The target is a bacterial 2OG-Fe(II) oxygenase.

Target sequence: MTEPLIKPFAHPVNDTLMRALFFPNEFSPEECQRLQAIPADADLTRHYQQIAAQDMPVYTQNGRFESELLPYQPQNEWLFDRLGKILQSVNQDYYQFELGNLAGTQRVNFGPGDYLDWHLELGEGLFSLRKISLILFLSPASEYTGGKLEIGSSSQRHQNQSQGSLLIFPAYFMTRIHAVQSGKLAFLQTWVHGKNPFA

Starting antibody Fv, numbered sequentially along each chain: VH: EVKLVESGGGLVKPGGSLKLSCAASGFTVSDYDMSWVRQTADKRLEWVASITTDGTTYYSGSVKGRFTISRDIARNILYLQMSSLRSEDTAMYYCARDFQLIDLRAYWGQGTLVTVSA VL: DVVVTQTPLSLPVSLGDQASISCRSSQSLLNSDGEIYFEWYLQKPGQSPKLLIYKVYGRYSGVPDRFSGSGSGTDFTLKISRVEAEDLGVYYCFQVLNDPYTFGGGTKLEIK

The two are predicted to dock like this:
Amino acid sequence: MTEPLIKPFAHPVNDTLMRALFFPNEFSPEECQRLQAIPADADLTRHYQQIAAQDMPVYTQNGRFESELLPYQPQNEWLFDRLGKILQSVNQDYYQFELGNLAGTQRVNFGPGDYLDWHLELGEGLFSLRKISLILFLSPASEYTGGKLEIGSSSQRHQNQSQGSLLIFPAYFMTRIHAVQSGKLAFLQTWVHGKNPFA
Amino acid sequence: EVKLVESGGGLVKPGGSLKLSCAASGFTVSDYDMSWVRQTADKRLEWVASITTDGTTYYSGSVKGRFTISRDIARNILYLQMSSLRSEDTAMYYCARDFQLIDLRAYWGQGTLVTVSA
Amino acid sequence: DVVVTQTPLSLPVSLGDQASISCRSSQSLLNSDGEIYFEWYLQKPGQSPKLLIYKVYGRYSGVPDRFSGSGSGTDFTLKISRVEAEDLGVYYCFQVLNDPYTFGGGTKLEIK
């Protein structure tokens, strides 16, 4: 029995490049509570916010929310290991981008009146290297009202925002978070960067 | 518990060869970027070589062409094959491991001494 | 190659003193991703080097808040607000942006 040697195209297609991926129940409620309790790094947070104000101005011009960078500590390595393995597996199975490092891992909080309008994850400087965004919902959906996350105008779908669920999407997707009406929406967000921008 | 133990150091003559080992436990060597760093008698530190999770290797200019970093995944060992050794290669050799997808050498072994002397 | 120049080479102190160690890079260590690829290490006598500060500002696990890092793309400072006996040893800065990665020459923190 002989294997076919014919390649179908000079430029292979990948139909998954326009798909956001949703994975329910990937983190337990206990794990989500642990993640909310990790002490943030105030110095790293301040440095990141200075860069973002310059290179990702949509965060302050078209949004109101709080964020805190999580430190790289041995007691937290389990989180970075798990996120890294998930993102590498997703990239291998779906997007097949050229990947480099995780960057910007942070908790994000939306209290009443907080929102983030339509934006890309891409920006100037460091934000031009973003390839994939990952959102892990930390707060139970029963703890807030409003705060709906929307993805893109072309295949618009409401996202399930249950505690412990992951939402993963390429950095060129448009998203917004509607204003929180009551309570607090909390999630963890991280990005994997490429060694180069999208070509 | 992450643990790194270097071995294989010793006395060798100039022009000779030596193979260093870094036995890893608590993780799989192919899942993390890993490096060799050396320290000379004057306490200067010098990065020597790195291997990424995908197997890409990088070398300092002082060792390029003479040293080879590699790993044995089944035995969970990182190696440094040294050849054409010079007196300037005399140092304590450490292996180090990064965090996952983060360029940060967070874990170090205790080192193994290499002495290159006539 | 990026040259990282560390000063002073030796820093004698009394316990409780403030200590300050400087590094200067021959090239900016601010990457196109907006991060500054600069670290501090401490090597205590008889031990391997241990990560102390990462990305200029971040204290690694177990590092007391009397240690602080600051800097810009080329000039970096490590401060110790009150030196304690366990702080003695050799401090190294390290740039991890440009191949080959390079260390500073070291600063020995020692009792007067």

All structures and effects on binding described here are computed predictions, not measurements.

Light-chain Ile36Gln/Tyr54Leu likely made a far looser binder than the starting design, the initial incumbent. Ile36 in CDR-L1 had only grazed target His47, but framework Tyr54 had rested against target Leu44 and Tyr72 and hydrogen-bonded to the latter's backbone. Leucine cannot make that bond, a possible reason why the variant could not be placed reliably.

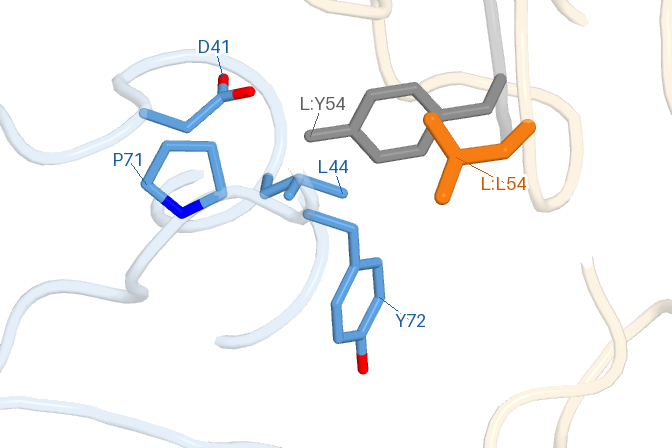
Light-chain Tyr54Leu near target Leu44 and Tyr72, with the old side chain gray, the new one orange and target residues blue. Throughout, dashed lines are the polar contacts of just the one model drawn; the text goes by what most predictions agree on, which may be fewer bonds.

The heavy-chain Ile102Leu/Tyr107Leu variant was predicted to bind far less tightly than the incumbent. In CDR-H3, Ile102 had nestled against target Tyr72 and Phe80, while Tyr107 had hydrogen-bonded to target Glu77. No dependable complex emerged, and either the altered branching or the missing hydroxyl could have been responsible.

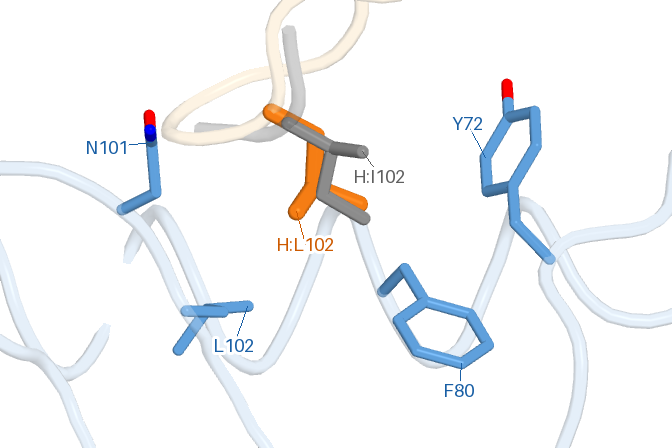
Heavy-chain Ile102Leu beside target Tyr72, Phe80 and Leu102.

For heavy-chain Tyr107Glu with light-chain Ser32Asp, predicted affinity was severely compromised, and the binding mode became uncertain. Glutamate replaced a hydrogen-bond donor to target Glu77 with a like charge, plausibly causing repulsion. Aspartate added another charge where Ser32 had brushed target Gly125, Leu126 and Leu129.

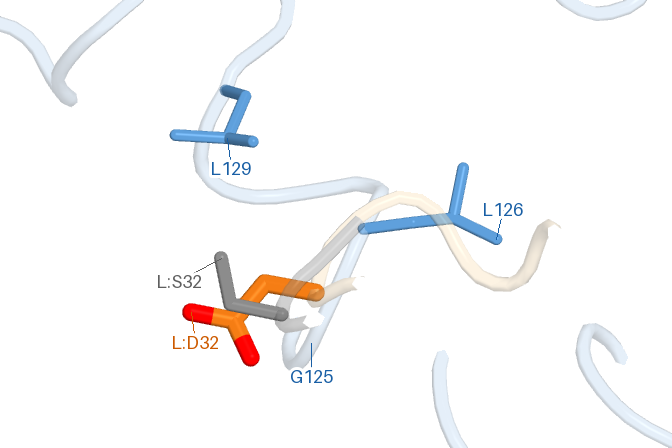
Light-chain Ser32Asp laid onto the earlier pose, near target Gly125, Leu126 and Leu129.

Light-chain Gly34Ala likely made a tighter binder, and it became the incumbent. Like the glycine, this CDR-L1 alanine only skimmed target His47 and Ile51, and it lost a faint contact with target Leu126. The gains lay elsewhere: light-chain Lys55 touched and hydrogen-bonded to target Tyr72, and light-chain Tyr57 hydrogen-bonded to target His47. Alanine's more restricted backbone may have steadied the neighboring loops.

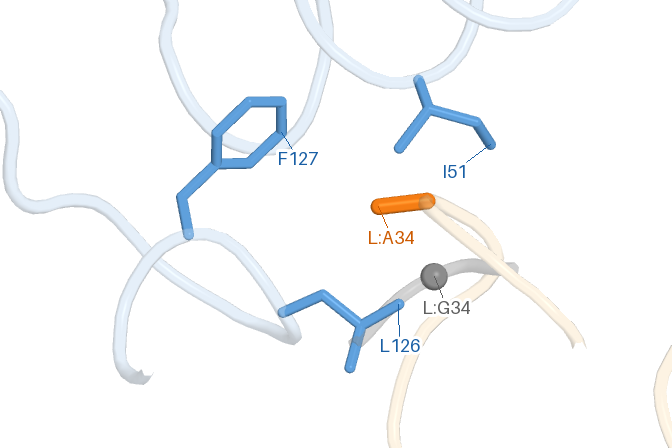
Light-chain Gly34Ala with target Ile51, Leu126 and Phe127.

The variant combining heavy-chain Arg97Gly and light-chain Ser32Thr was expected to bind much less tightly than the incumbent, and had no trustworthy pose. Glycine removed the arginine that had formed a salt bridge with target Glu77, a plausible cause. Threonine's added methyl might also have disturbed the serine's hydrogen bond to the backbone of target Leu126.

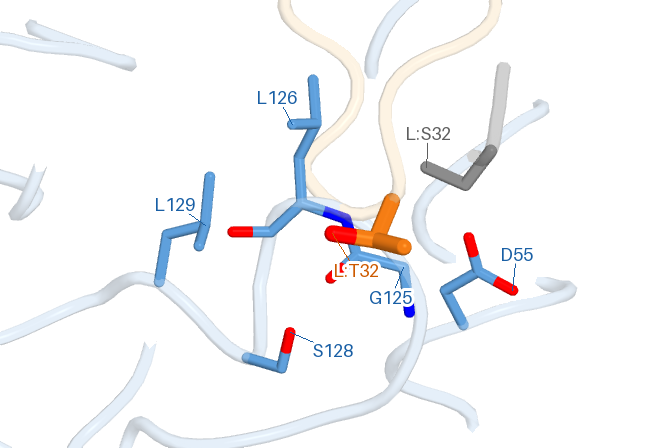
Light-chain Ser32Thr laid onto the earlier pose, near target Gly125, Leu126 and Leu129.

With heavy-chain Phe99Val and light-chain Leu30Met, modelled affinity fell steeply, leaving the complex ill-defined. The CDR-H3 phenylalanine had spanned target Tyr72, Gln73 and Glu77, a surface probably too broad for valine to cover. Leu30 had made no consistent target contact, although an indirect effect could not be excluded.

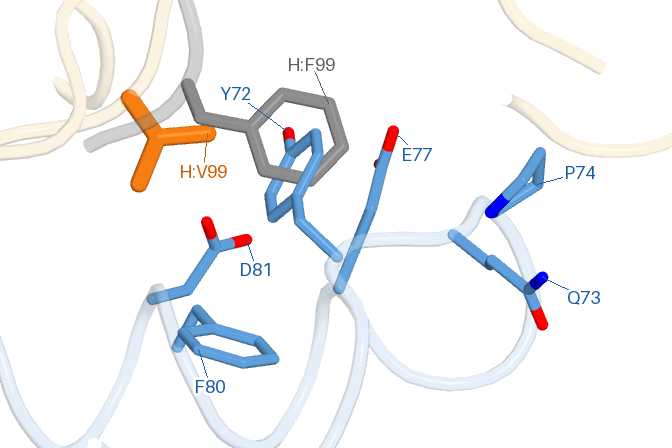
Heavy-chain Phe99Val among target Tyr72, Gln73, Glu77 and Phe80.

Light-chain Tyr57Ser/Ser61Thr likely loosened binding relative to the incumbent. In CDR-L2, serine lost the tyrosine's packing and hydrogen bond with target His47 and merely brushed target Asp43 and Leu44. Thr61 still met target Pro74 but lacked the backbone hydrogen bond to target Gln73. Light-chain Tyr60 also left target Tyr72, and a new contact between light-chain Lys55 and target Leu44 apparently did not compensate.

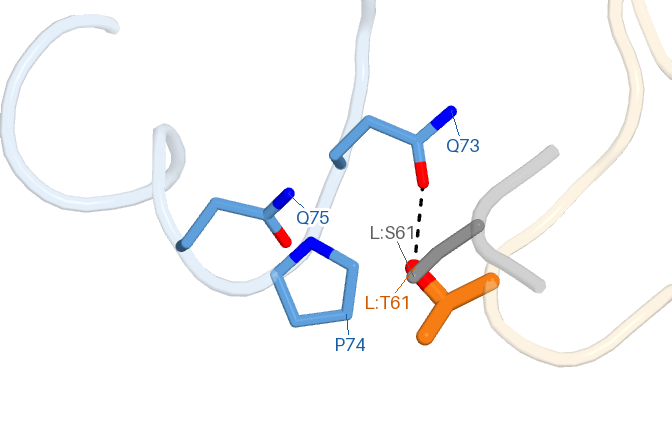
Light-chain Ser61Thr beside target Gln73, Pro74 and Gln75.

The variant carrying heavy-chain Asp103Glu and light-chain Tyr57Asn was predicted to bind far less tightly, with no reliable placement. Asp103 had only grazed target Asn101, whereas Tyr57 had leaned on and hydrogen-bonded to target His47. Asparagine, like serine, lacks the ring and its reach, though the lengthened acidic side chain may have contributed.

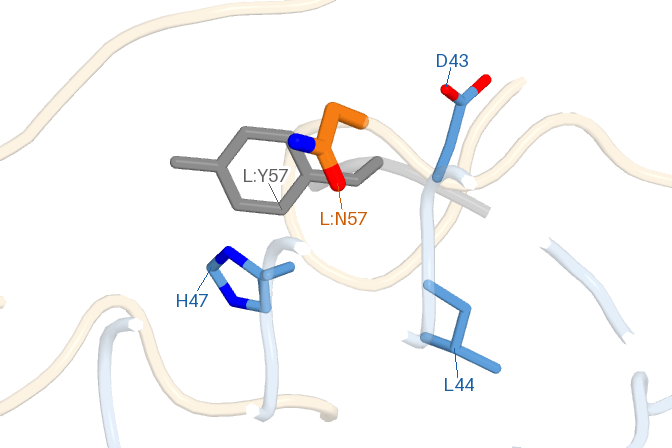
Light-chain Tyr57Asn near target Asp43, Leu44 and His47.

For heavy-chain Thr52Ser, predicted affinity was essentially unaltered, and the incumbent stayed. Neither residue at this CDR-H2 position engaged the target steadily. The hydrogen bond from light-chain Tyr57 to target His47 disappeared without evident cost, suggesting that it mattered little by itself.

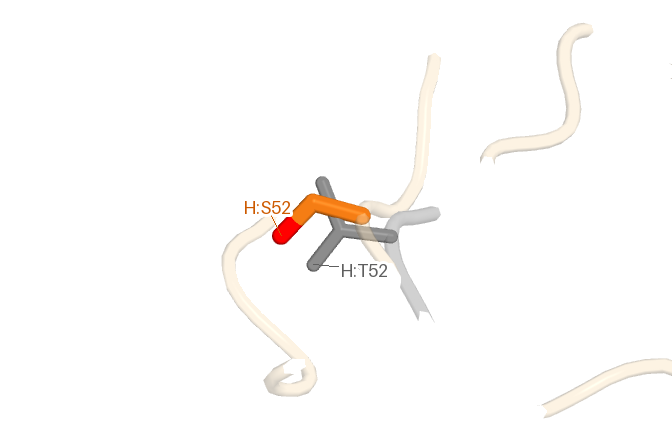
Heavy-chain Thr52Ser, with no target residue close enough to draw.

Heavy-chain Gln100Leu/Leu104Met likely made a far tighter binder, and both mutations were carried forward. Leu100 kept the glutamine's contacts with target Asp81 and Gly84 and extended along that helix to Lys85. Met104 lay against target Tyr72, as leucine had. A nonpolar side chain may suit the flat surface at the target's glycine and the hydrocarbon stem of its lysine, but neither mutation was tested alone.

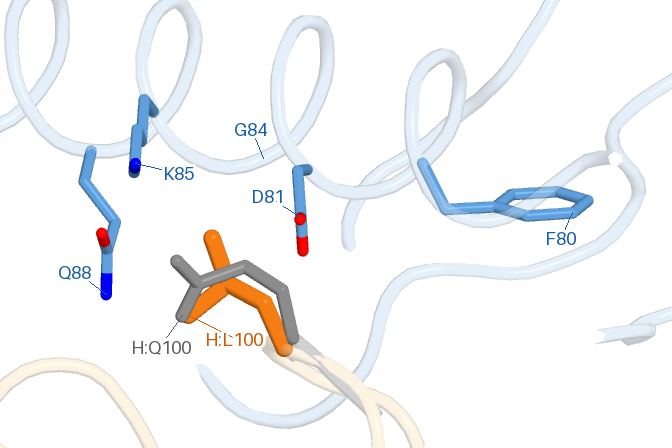
Heavy-chain Gln100Leu beside target Asp81, Gly84 and Lys85.

The heavy-chain Asp54Leu variant was expected to bind about as tightly as the incumbent and was not retained. Neither side chain at this CDR-H2 site made lasting target contact, so the added hydrophobic surface presumably had nothing to bury against.

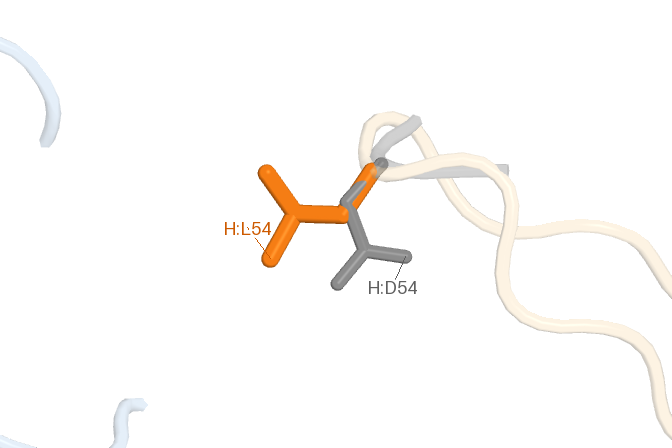
Heavy-chain Asp54Leu, with no target residue within drawing range.

With heavy-chain Leu101His, predicted affinity was badly compromised. Leucine had fitted among target Gly84, Gln88, Asn101 and Leu102. Histidine kept the backbone-to-backbone hydrogen bond with target Leu102 and gained a hydrogen bond to Gln88, but lost close packing with both. Heavy-chain Ile102 also lost touch with target Leu102. The new polar bond evidently could not replace a snug nonpolar fit.

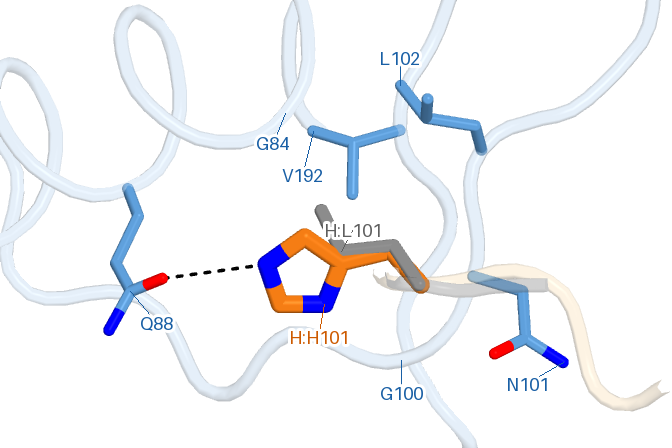
Heavy-chain Leu101His among target Gly84, Gln88, Asn101 and Leu102.

Heavy-chain Asp103Pro with light-chain Ser61Asn likely tightened binding, giving a new incumbent. Proline sat against target Asn101, which aspartate had scarcely reached, and may have stiffened CDR-H3. Asn61 stayed on target Pro74 and restored a backbone hydrogen bond to target Gln73 that had lapsed in the previous incumbent. Together they apparently outweighed lost hydrogen bonds from heavy-chain Tyr58 to target Lys195 and from light-chain Lys55 to target Tyr72, and the loss of light-chain Glu35's contact with target Ala103.

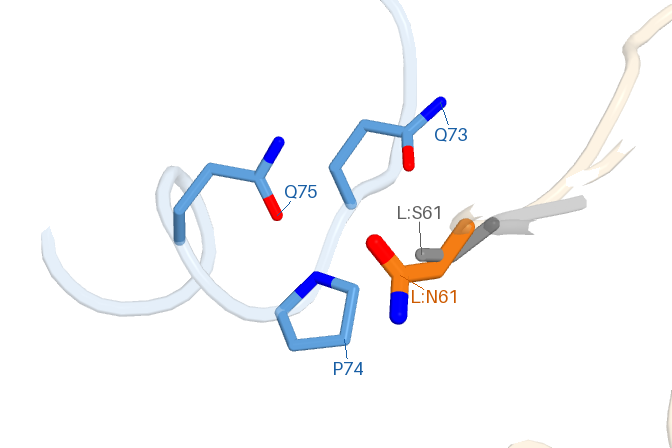
Light-chain Ser61Asn beside target Gln73, Pro74 and Gln75.

The light-chain Ser32Phe/Asp33Tyr variant was modelled as binding about as tightly as the incumbent, which remained in place. Ser32 had by then only skimmed target Gly125, and Asp33 had sat near the like charge of target Asp55. Neither aromatic ring found a steady partner, and removing the possible repulsion brought no net gain.

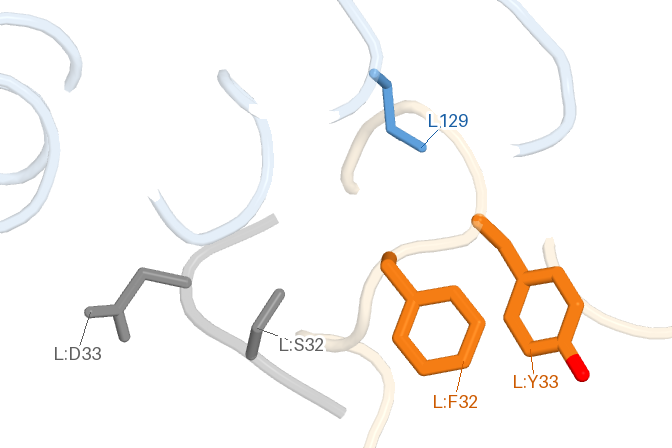
Light-chain Ser32Phe/Asp33Tyr near target Leu129, with the old binder laid onto the new pose.

For heavy-chain Tyr107Trp with light-chain Asp33Ile, computed affinity declined. Tryptophan still lay against target Glu77 but lacked the tyrosine's hydrogen bond, while isoleucine made no stable target contact. Since the preceding variant had tolerated losing Asp33, the missing hydroxyl was the likelier cause.

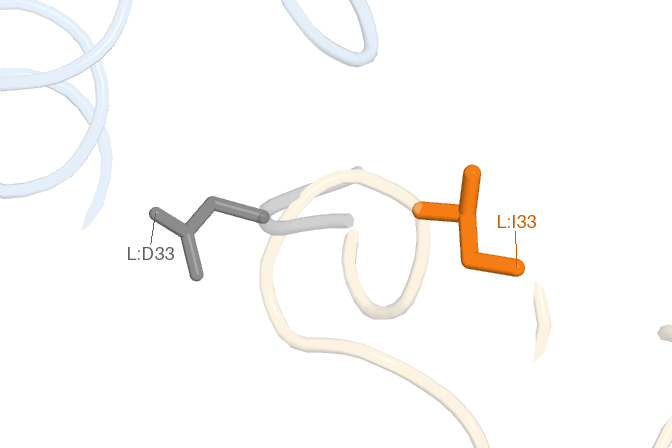
Light-chain Asp33Ile, with the old binder laid onto the new pose and no target residue close enough to draw.

Heavy-chain Leu101Ile with light-chain Gly58Pro likely made a looser binder than the incumbent. Isoleucine kept target Gly84 and Leu102, including the backbone bond, but lost Gln88 and Asn101, suggesting that shape mattered as well as hydrophobicity. Proline may have reshaped CDR-L2: position 58 still brushed target Asp41, but it and light-chain Tyr54 both left target Leu44, and light-chain Arg59 lost its salt bridge with target Asp43. Light-chain Glu35 traded target Leu126 for Ala103, and light-chain Lys55 regained contact with target Tyr72.

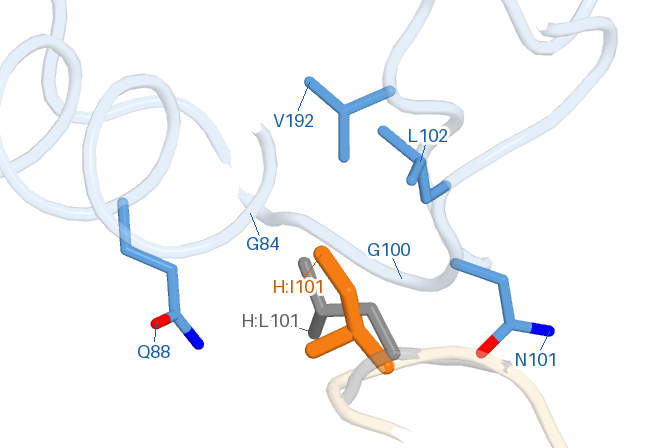
Heavy-chain Leu101Ile among target Gly84, Gln88, Asn101 and Leu102.

The best design carried heavy-chain Gln100Leu/Asp103Pro/Leu104Met and light-chain Gly34Ala/Ser61Asn. It was predicted to bind far more tightly than the starting antibody, through a confidently modelled interface.

Final sequence: VH: EVKLVESGGGLVKPGGSLKLSCAASGFTVSDYDMSWVRQTADKRLEWVASITTDGTTYYSGSVKGRFTISRDIARNILYLQMSSLRSEDTAMYYCARDFLLIPMRAYWGQGTLVTVSA VL: DVVVTQTPLSLPVSLGDQASISCRSSQSLLNSDAEIYFEWYLQKPGQSPKLLIYKVYGRYNGVPDRFSGSGSGTDFTLKISRVEAEDLGVYYCFQVLNDPYTFGGGTKLEIK

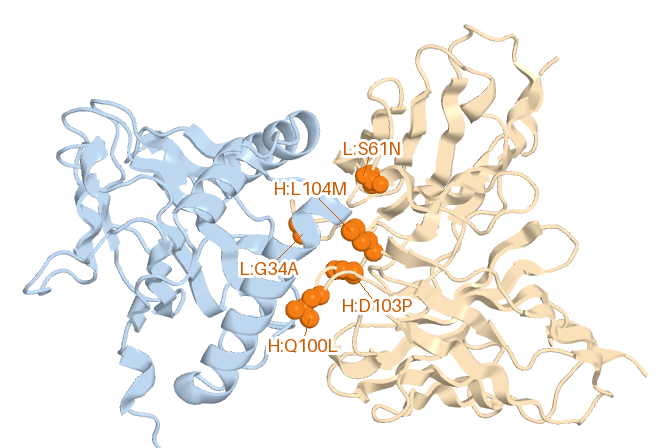
The final complex, with the target pale blue, the binder pale orange and side chains differing from the start as orange spheres.

The predictions favor a binder whose CDR-H3 covers target Tyr72, Phe80, Gly84 and Leu102 with well-fitted nonpolar side chains. The clearest preference was for leucine at heavy-chain 101, supported by Phe99, Leu100, Ile102, Pro103 and Met104 of the same chain. Beside this patch, the target's acidic residues were matched by positive charge or hydrogen-bond donors: heavy-chain Arg97 and Tyr107 at Glu77, heavy-chain Tyr32 at Asp81, and light-chain Arg59 at Asp43.

On the light chain, the predictions favor tyrosines at 54, 57 and 60 to cover target Leu44, His47, Tyr72 and Pro74, backbone hydrogen bonds from 59 and 61 to target Gln73, and alanine over glycine at 34. They argue against histidine at heavy-chain 101 and, less certainly because those mutations came in pairs, against shrinking the contacting aromatics, removing the donors to target Glu77 or placing an acid beside it. Added hydrophobic bulk that did not reach the target offered no predicted benefit.